The target was an archaeal ribonuclease P protein component 1, part of the enzyme that trims the 5′ ends of precursor tRNAs. Its binding site comprised exposed beta strands, neighbouring helices and the C-terminal tail. The binder was an antibody Fv.

Target sequence: MNTIENVLKDELIGLHVEVVASKNKDQIGLKGRVVDETKNMLVIAQNSTEKKVYKAQTSFKFTLKDGQNVLVDGILLLARPEERIKKTIRKTRW

Starting Fv: VH: QVHLEESGGGLVKPGGSLRLSCVASGFTFSNYYMSWIRQAPGKGLEWLSYINNNGDKTSNADSMKGRFTISRDNARSSLYLQVHSLRVEDTAVYYCARYILVLGSYSPLFDHWGQGTLVTVSS VL: QSALTQPPSASGTPGQRVTISCSGSSSNSLSNAVHWYQQLPGTAPKLLIYSNSYRPSGVPDRFSGSRSGTSASLAISGLRSEDEADYYCAARDSSTGGTVFGTGTKVTVL

Folding the sequences together gives this model.
């Protein structure tokens, strides 16, 4: 099993991320490291600034620890990590 | 800005061999799986092979039948397809594609494609 | 290799809505997402729709995708002459972990 399924269940802090689609067009292309996370938002550090990005309106590209890039719809990341750990991925399990 | 450029195609007789190359730029090559896809003239798309980001795992379509070998050189940002024992039915445009996984689907996604290189197998 | 089934052609006049179906095969467990690619004449394929319904940046909103059961659909609303192209669906091949493409649909703008 690869590490892709763990994205829903692990904390996202520390991962490299890029915003690849968003209802907020000004955020498309934003990339950096996730430094904080709430139920509805990711905080991404880009250089010396932090940007808050709503999960539900955004599609992300994460770089996993093995170097693999994965696309993630931000709706799948809603909720705090502890609540995500309990969720079952029902519709596209493999 | 993402760019993939295939080369190495050409005219070859049945039974011959070619090495196809794809040079990548505009992205961190070693963070992506890569794939080869071909299209015979007037026909549809046919997936051939993929290779993972560090090159130690591959998967191949049954149509390759051990005649095609995918490899990569991350230091050169290059993807390769070695093709052997070519047949007339291998005549096609061969595409290099960047492969990215999408959470929850596992269907390979080819988000960027090269322009293709033509292989013509004719006696 | 089993292909996903698409109609071989579809047509419409400018402004009309055209839909293209994509049906699975036994080698494609249709629990996996469907992607769509556009191939303009003489060019390489281009990603059009991913994960059944998402549009990458730069794809006009007149293109939409949907999924119902074992079938997926691409719709082109407000058909334009530049939409004349071949369209391919694609999904995971469970036997290889690779991709099976659909048979392709040529869209003609009348």
């Amino acid at each position: 099993m690869n590490t892709i399924e763990n994205v829903l269940k692990d904390e996202l802090i520390g991962l490299h991320v890029e915003v690849v689609a968003s209802k907020n067009k000004d955020q498309i292309g934003l990339k950096g490291r996730v430094v904080d996370e709430t139920k509805n938002m990711l905080v991404i550090a880009q250089n010396s600034t932090e940007k808050k990005v709503y999960k539900a309106q955004t599609s992300f590209k994460f770089t996993l620890k093995d170097g693999q890039n994965v696309l993630v719809d931000g709706i799948l990341l809603l909720a705090r990590p502890e609540e995500r750990i309990k969720k079952t991925i029902r519709k596209t399990r493999w | 800005q993402v760019h993939l450029e295939e080369s190495g195609g050409g005219l070859v007789k049945p039974g011959g061999s070619l090495r196809l190359s794809c040079v990548a730029s505009g992205f961190t090559f070693s963070n992506y799986y890569m794939s080869w896809i071909r299209q015979a003239p007037g026909k549809g798309l046919e997936w051939l092979s993929y290779i993972n980001n560090n090159g130690d795992k591959t998967s191949n379509a049954d149509s390759m039948k051990g005649r095609f070998t995918i490899s990569r050189d991350n230091a050169r940002s290059s993807l390769y397809l070695q093709v052997h024992s070519l047949r007339v039915e291998d005549t096609a445009v061969y595409y290099c594609a960047r492969y990215i996984l999408v959470l929850g689907s596992y269907s390979p996604l080819f988000d960027h494609w090269g322009q293709g290189t033509l292989v013509t197998v004719s006696s | 290799q089993s292909a996903l089934t698409q109609p071989p052609s579809a047509s419409g006049t400018p402004g009309q809505r055209v839909t293209i179906s994509c049906s699975g095969s036994s080698s494609n467990s249709l629990s996996n997402a469907v992607h769509w690619y556009q191939q303009l004449p003489g060019t390489a394929p281009k990603l059009l729709i991913y994960s059944n319904s998402y549009r990458p940046s730069g794809v006009p909103d007149r293109f939409s995708g949907s999924r119902s059961g074992t079938s997926a659909s691409l719709a082109i609303s407000g058909l334009r002459s530049e939409d004349e192209a071949d369209y391919y669906c694609a999904a995971r091949d469970s036997s290889t972990g690779g991709t099976v493409f659909g048979t392709g649909t040529k869209v003609t703008v009348l």

All structures and binding effects here are model predictions, not experimental findings. Antibody residues are marked HC (heavy chain) or LC (light chain) and numbered sequentially along each chain; unmarked residues belong to the target.

In the starting Fv, which served as the first lead, CDR-H3 lay along a target strand, with HC Leu101 and HC Leu103 making backbone hydrogen bonds to Leu71. CDR-H1 met Lys61 and the stretch from Gly67 to Asn69, while the light chain reached Ser59, Leu71 and Asp73.

For the design carrying LC tyrosine 54 to tryptophan, predicted association with the target was strongly favored over the starting Fv. The tyrosine, in CDR-L2, had packed against Asp73 and hydrogen-bonded to it. Tryptophan kept both interactions and also spread over Ala21, Ser22, Gln57, Thr58 and Ser59. Its larger ring probably suited this patch of mostly short side chains, covering more surface while still offering a hydrogen-bond donor. This design became the current lead.

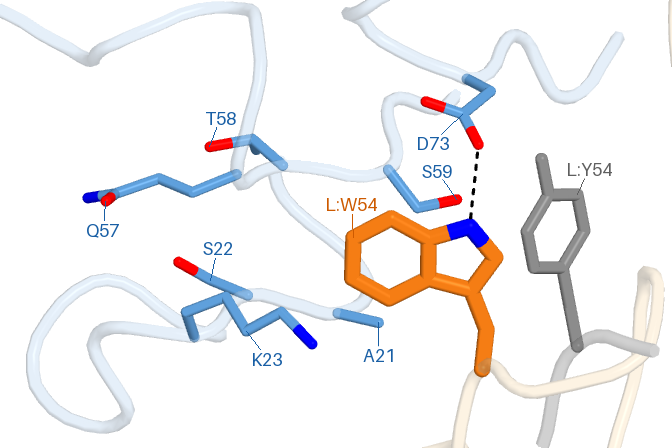
LC tyrosine 54 to tryptophan near Ala21, Ser59 and Asp73, with the old side chain in gray, the new one in orange and target residues in blue. Here and below, any dashes link polar atoms that lie close in one sampled model; the description keeps to bonds found in a majority of the models.

HC tyrosine 106 to arginine was expected to leave the complex about as stable as the current lead's. In the lead, this CDR-H3 tyrosine only grazed Glu5, and arginine found no lasting partner despite its opposite charge to the glutamate. Nearby, HC Leu101 gained packing on Gln68 and HC Ile100 lost it on Val70. The mutation was not kept.

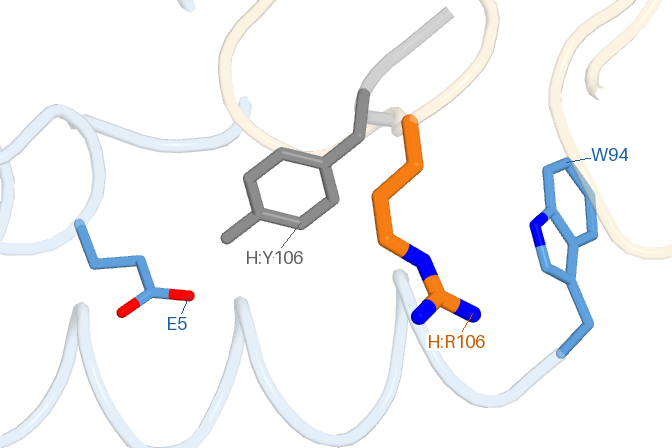
HC tyrosine 106 to arginine, with Glu5 and Trp94.

In the HC valine 102 to isoleucine variant, predicted recognition of the target was about equal to the current lead's. Both branched side chains rested on Leu71 from CDR-H3, and the extra carbon reached nothing new. The lead was unchanged.

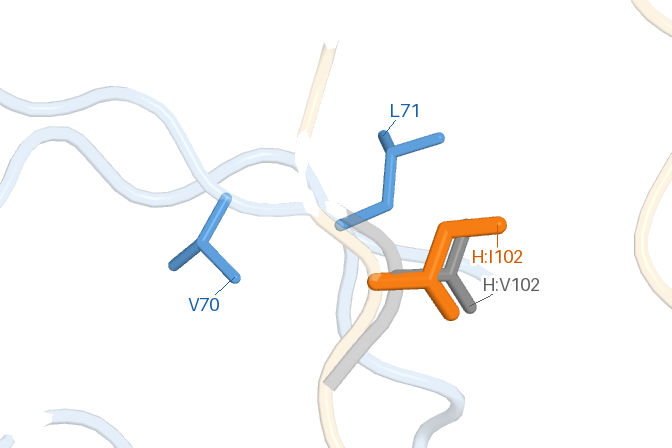
HC valine 102 to isoleucine beside Val70 and Leu71.

As for the combination of HC asparagine 53 to serine, HC glycine 104 to serine and LC arginine 92 to histidine, the modelled binder ended up binding far worse. HC Ser53 lost the asparagine's faint contact with Asp66 and Gln68, HC Ser104 packed on Leu76, and LC position 92 had no stable target contact either way. In CDR-H1, HC Asn31 lost its backbone pairing with Asn69 and its bond to Gly67, and HC Tyr32 lost its bond to Asn69. No single mutation could be blamed, and all were dropped.

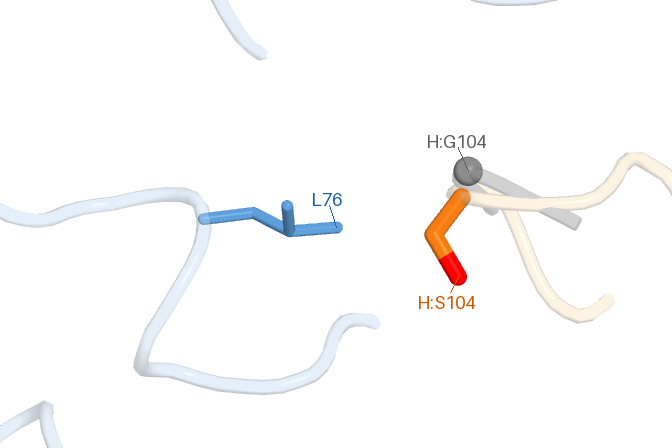
HC glycine 104 to serine beside Leu76.

With HC leucine 101 to arginine, computed association was on par with the current lead. Arginine preserved the packing on Ile4 and the backbone bond to Leu71, presumably with its long aliphatic stem standing in for leucine. It added a hydrogen bond to Gln68, while HC Asn31 lost its bond to Gly67. The lead retained leucine.

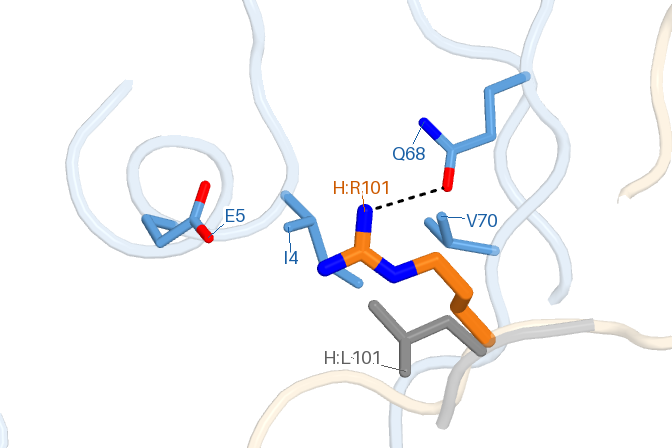
HC leucine 101 to arginine among Ile4, Gln68 and Val70.

HC leucine 101 to isoleucine was predicted to leave the strength of the complex essentially unchanged. Isoleucine held on to Ile4 and the Leu71 backbone and added packing on Val70, while HC Tyr33 stopped packing on Gln68. The position seemed to accept different side chains provided they covered Ile4 and left the backbone pairing intact. The mutation was not adopted.

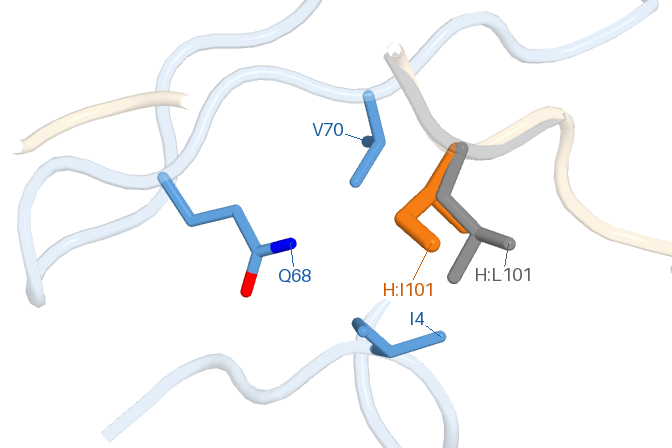
HC leucine 101 to isoleucine among Ile4, Gln68 and Val70.

In the HC tyrosine 32 to phenylalanine variant, predicted recognition was poorer than in the current lead. This CDR-H1 tyrosine had hydrogen-bonded to Lys61 and Asn69. Phenylalanine packed against both but, lacking the hydroxyl, bonded to neither. That polar patch apparently needed a polar partner, and added packing elsewhere did not compensate. Tyrosine stayed.

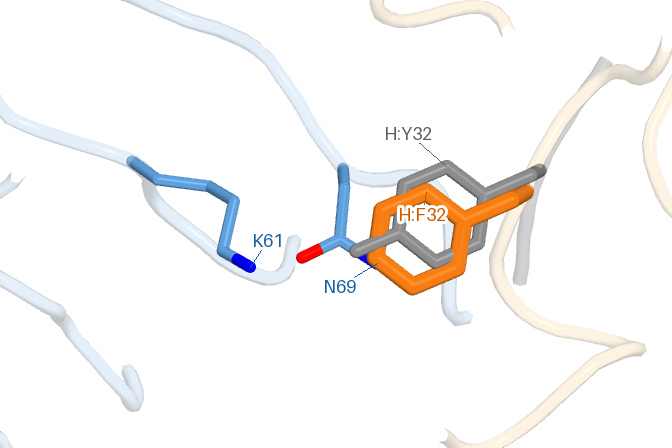
HC tyrosine 32 to phenylalanine next to Lys61 and Asn69.

As for LC tyrosine 50 to leucine, the binder was predicted to bind worse. This framework tyrosine had packed on Ser59 and Leu71 and hydrogen-bonded to Ser59, whereas the shorter, nonpolar leucine only brushed them. The heavy chain also lost contacts with Lys61, Gly67 and Asn69, suggesting that the tyrosine helped seat the whole Fv. The mutation was discarded.

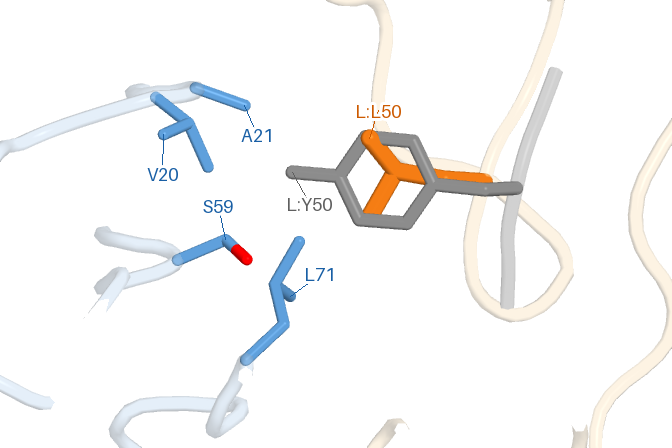
LC tyrosine 50 to leucine near Ala21, Ser59 and Leu71.

For the binder carrying HC asparagine 31 to aspartate, computed association was disfavored relative to the current lead. Aspartate still packed on Gly67 and paired with the Asn69 backbone, but lost the hydrogen bond to the Gly67 backbone. HC Tyr32 lost its bond to Asn69, and HC Ile100 slipped off Lys61 and Asn69. A carboxylate may have been unwelcome so close to backbone carbonyls. The lead was unchanged.

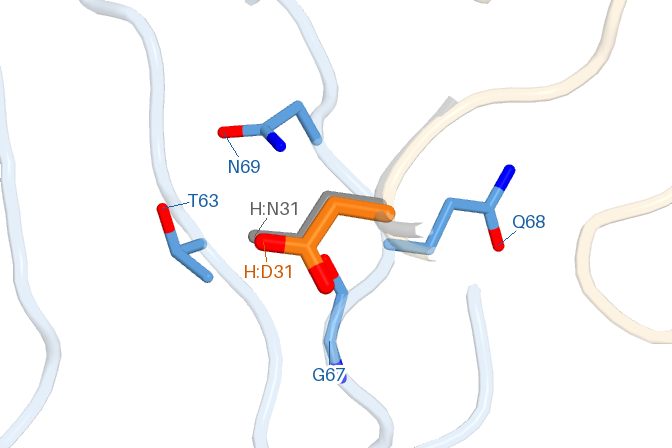
HC asparagine 31 to aspartate beside Gly67, Gln68 and Asn69.

HC tyrosine 106 to phenylalanine was expected to make little difference to the strength of the complex. Phenylalanine packed on Ile4, Glu5 and Lys91, where tyrosine had only skimmed Glu5, although LC Trp54 lost touch with Gln57. As with arginine, the result suggested a tolerant position, and the mutation was not kept.

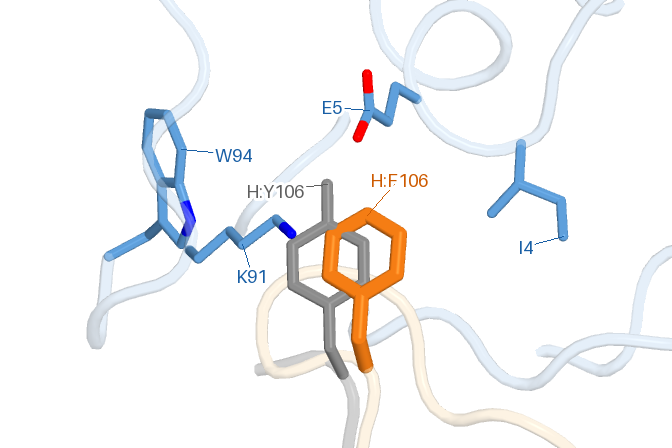
HC tyrosine 106 to phenylalanine with Ile4, Glu5, Lys91 and Trp94.

In the HC serine 105 to isoleucine variant, modelled recognition fell below that of the current lead. The CDR-H3 serine had no persistent target contact, and isoleucine just brushed Lys91. The contacts did not explain the loss, though a bulky hydrophobic group may have been left exposed. Serine was retained.

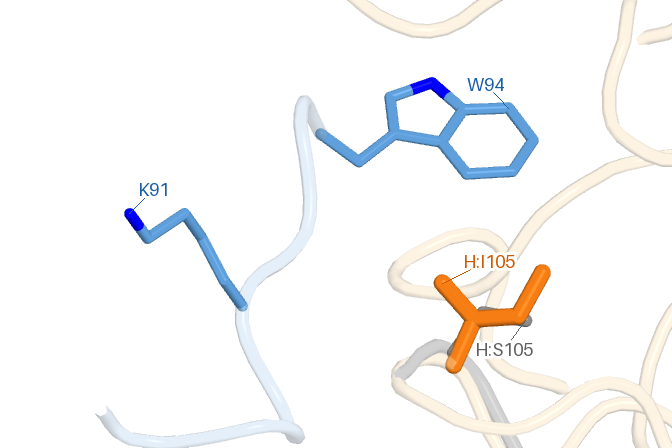
HC serine 105 to isoleucine near Lys91 and Trp94.

With HC tyrosine 32 to methionine, the binder ended up with weaker predicted binding. Methionine packed on Asn69 but made neither of the tyrosine's hydrogen bonds, and HC Asn31 lost its backbone pairing with Asn69. Together with the phenylalanine result, this pointed to a need for the hydroxyl. The mutation was dropped.

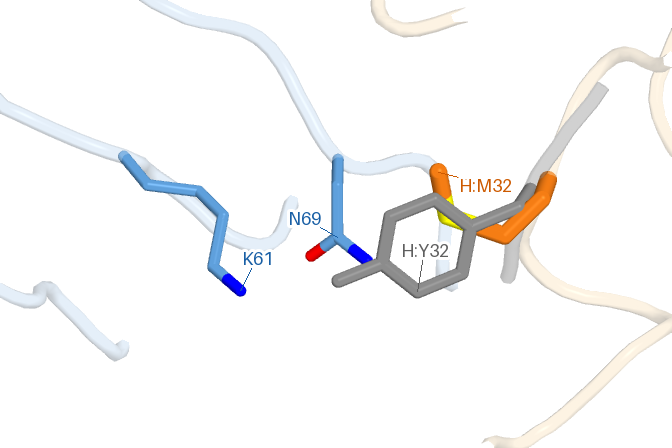
HC tyrosine 32 to methionine next to Lys61 and Asn69.

For the design combining HC asparagine 31 to aspartate, HC serine 105 to glutamate and LC tryptophan 54 to tyrosine, predicted association was strongly disfavored relative to the current lead. It could not be placed reliably on the target, so there were no new contacts to compare. The aspartate had already been unfavorable alone, and the tyrosine reversed the earlier large gain; the glutamate's share was unknown. None was carried forward.

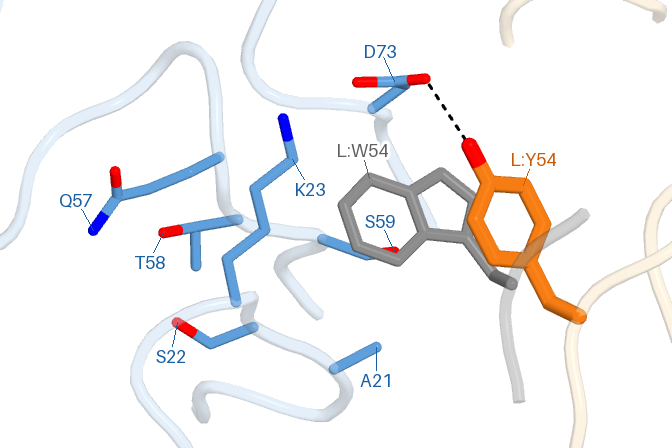
LC tryptophan 54 to tyrosine near Ala21, Ser59 and Asp73.

LC tyrosine 50 to proline was expected to weaken the complex greatly. The binder's position on the target became uncertain. Like leucine, proline lacked the ring and hydroxyl that had engaged Ser59 and Leu71, and its constrained backbone may also have distorted the framework leading into CDR-L2. Tyrosine stayed.

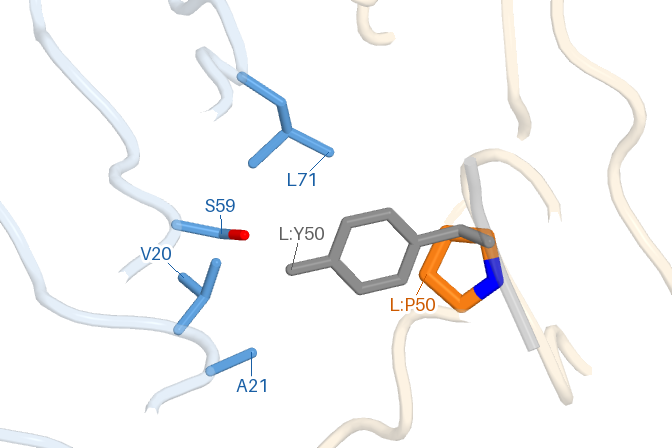
LC tyrosine 50 to proline near Ala21, Ser59 and Leu71.

In the HC asparagine 31 to glycine variant, predicted recognition was improved over the current lead. Glycine gave up the Gly67 contacts but kept the backbone pairing with Asn69, and its main chain made further hydrogen bonds to Gln68 and Asn69. HC Asn53 gained a bond to Gln68, and HC Leu101 and HC Leu103 packed on Gln68 and Leu76, respectively. Removing the side chain probably let CDR-H1 settle closer without the charge that aspartate had brought. HC Tyr32 lost its bond to Asn69 but kept the one to Lys61. This design became the current lead.

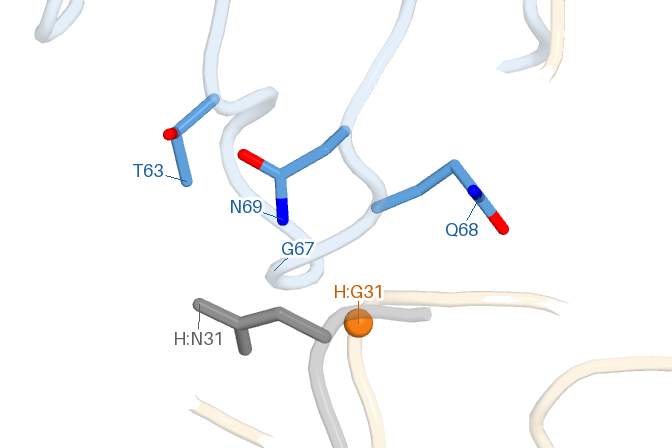
HC asparagine 31 to glycine beside Gly67, Gln68 and Asn69.

As for HC valine 102 to isoleucine, HC tyrosine 106 to arginine and LC asparagine 32 to aspartate together, the modelled binder ended up binding better. HC Ile102 stayed on Leu71, and HC Arg106 packed on Thr92, replacing the tyrosine's packing and hydrogen bond with Lys91. LC Asp32, in CDR-L1, lost the asparagine's slight contact with Arg93 and Trp94, and other contacts with the tail disappeared too. These changes did not explain the gain. Both HC mutations had been neutral on an earlier lead, but the aspartate was never tested alone, so credit could not be assigned. All three entered the current lead.

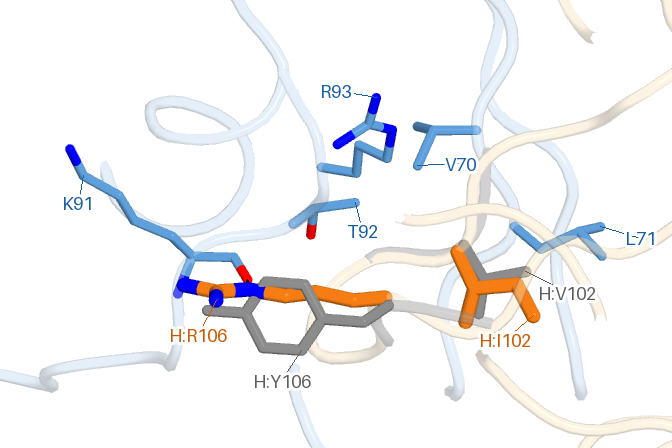
HC tyrosine 106 to arginine and HC valine 102 to isoleucine, with Leu71, Lys91 and Thr92.

For the binder carrying HC tyrosine 33 to valine, HC arginine 98 to asparagine and HC isoleucine 100 to tyrosine, computed association was heavily disfavored relative to the current lead. HC Val33 packed on Trp94, and HC Asn98 removed a positive charge from beside Lys61, but HC Tyr100 lacked the isoleucine's packing on Asn69. Gln68 lost its bonds to HC Gly31 and HC Asn53 and its packing with HC Leu101. That disruption plausibly outweighed any relief of charge repulsion, though the mutations were not separated. The lead was unchanged.

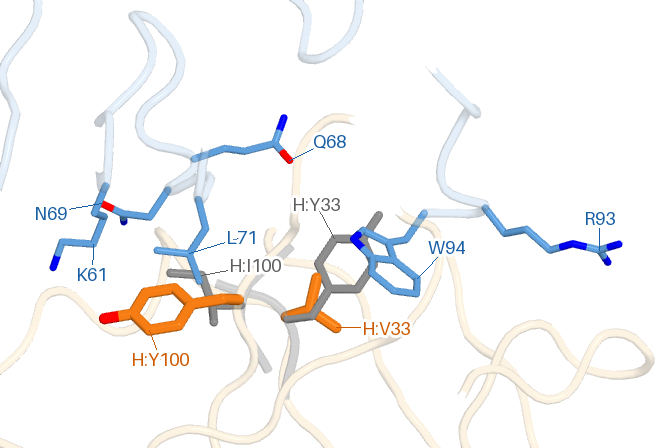
HC isoleucine 100 to tyrosine and HC tyrosine 33 to valine, with Lys61, Gln68, Asn69 and Trp94.

HC tyrosine 50 to phenylalanine, HC isoleucine 102 to valine and HC leucine 109 to phenylalanine were together expected to weaken the complex greatly. HC position 50, in CDR-H2, had no stable target contact before or after, and HC Val102 still lay on Leu71. HC Phe109 packed on Leu71, which leucine had only grazed, but HC Ile100 lost Lys61 and HC Leu101 lost Ile4 and Gln68. CDR-H3 may have been pushed out of place, although the responsible mutation was not identified. The set was discarded.

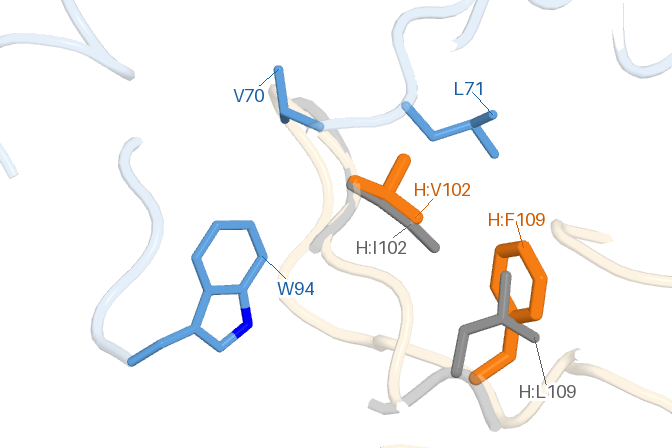
HC isoleucine 102 to valine and HC leucine 109 to phenylalanine, with Val70, Leu71 and Trp94.

The best design overall carried HC Gly31, HC Ile102, HC Arg106, LC Asp32 and LC Trp54. It was predicted to bind far better than the starting Fv, with a confidently modelled interface.

Final Fv: VH: QVHLEESGGGLVKPGGSLRLSCVASGFTFSGYYMSWIRQAPGKGLEWLSYINNNGDKTSNADSMKGRFTISRDNARSSLYLQVHSLRVEDTAVYYCARYILILGSRSPLFDHWGQGTLVTVSS VL: QSALTQPPSASGTPGQRVTISCSGSSSNSLSDAVHWYQQLPGTAPKLLIYSNSWRPSGVPDRFSGSRSGTSASLAISGLRSEDEADYYCAARDSSTGGTVFGTGTKVTVL

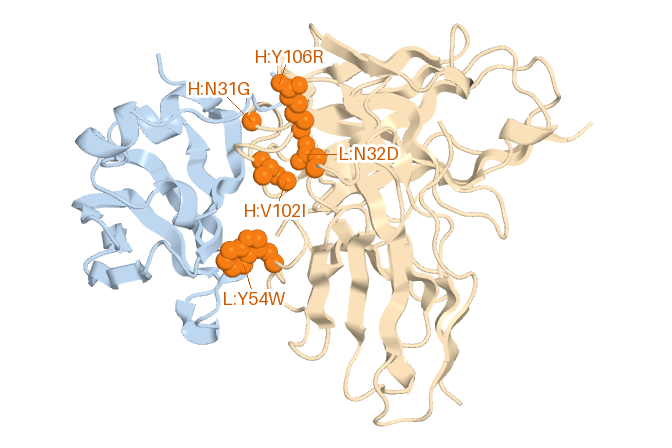
The final complex, with the target in pale blue, the binder in pale orange and side chains that differ from the start as orange spheres.

The predictions favored an interface centred on Leu71, with HC residues 100 to 103 supplying backbone hydrogen bonds and aliphatic packing, and HC Leu103 reaching Ile4, Val7, Leu8, Val72, Leu76 and Ile89. On one flank, they favored tryptophan at LC 54, covering Ala21 and Gln57 to Ser59 while bonding to Asp73, and tyrosine at LC 50 against Ser59 and Leu71. On the other, they favored glycine at HC 31, presenting its backbone to Gln68 and Asn69, and a tyrosine hydroxyl at HC 32 for Lys61.

HC positions 101, 102 and 106 tolerated the single substitutions tried, and extra contacts alone did not ensure better predicted binding. The changes to avoid were a smaller ring at LC 54, nonpolar replacements for LC Tyr50 or HC Tyr32, a negative charge at HC 31, a bulky hydrophobic residue at HC 105, and combinations that loosened the heavy chain's hold on Gln68 and Asn69.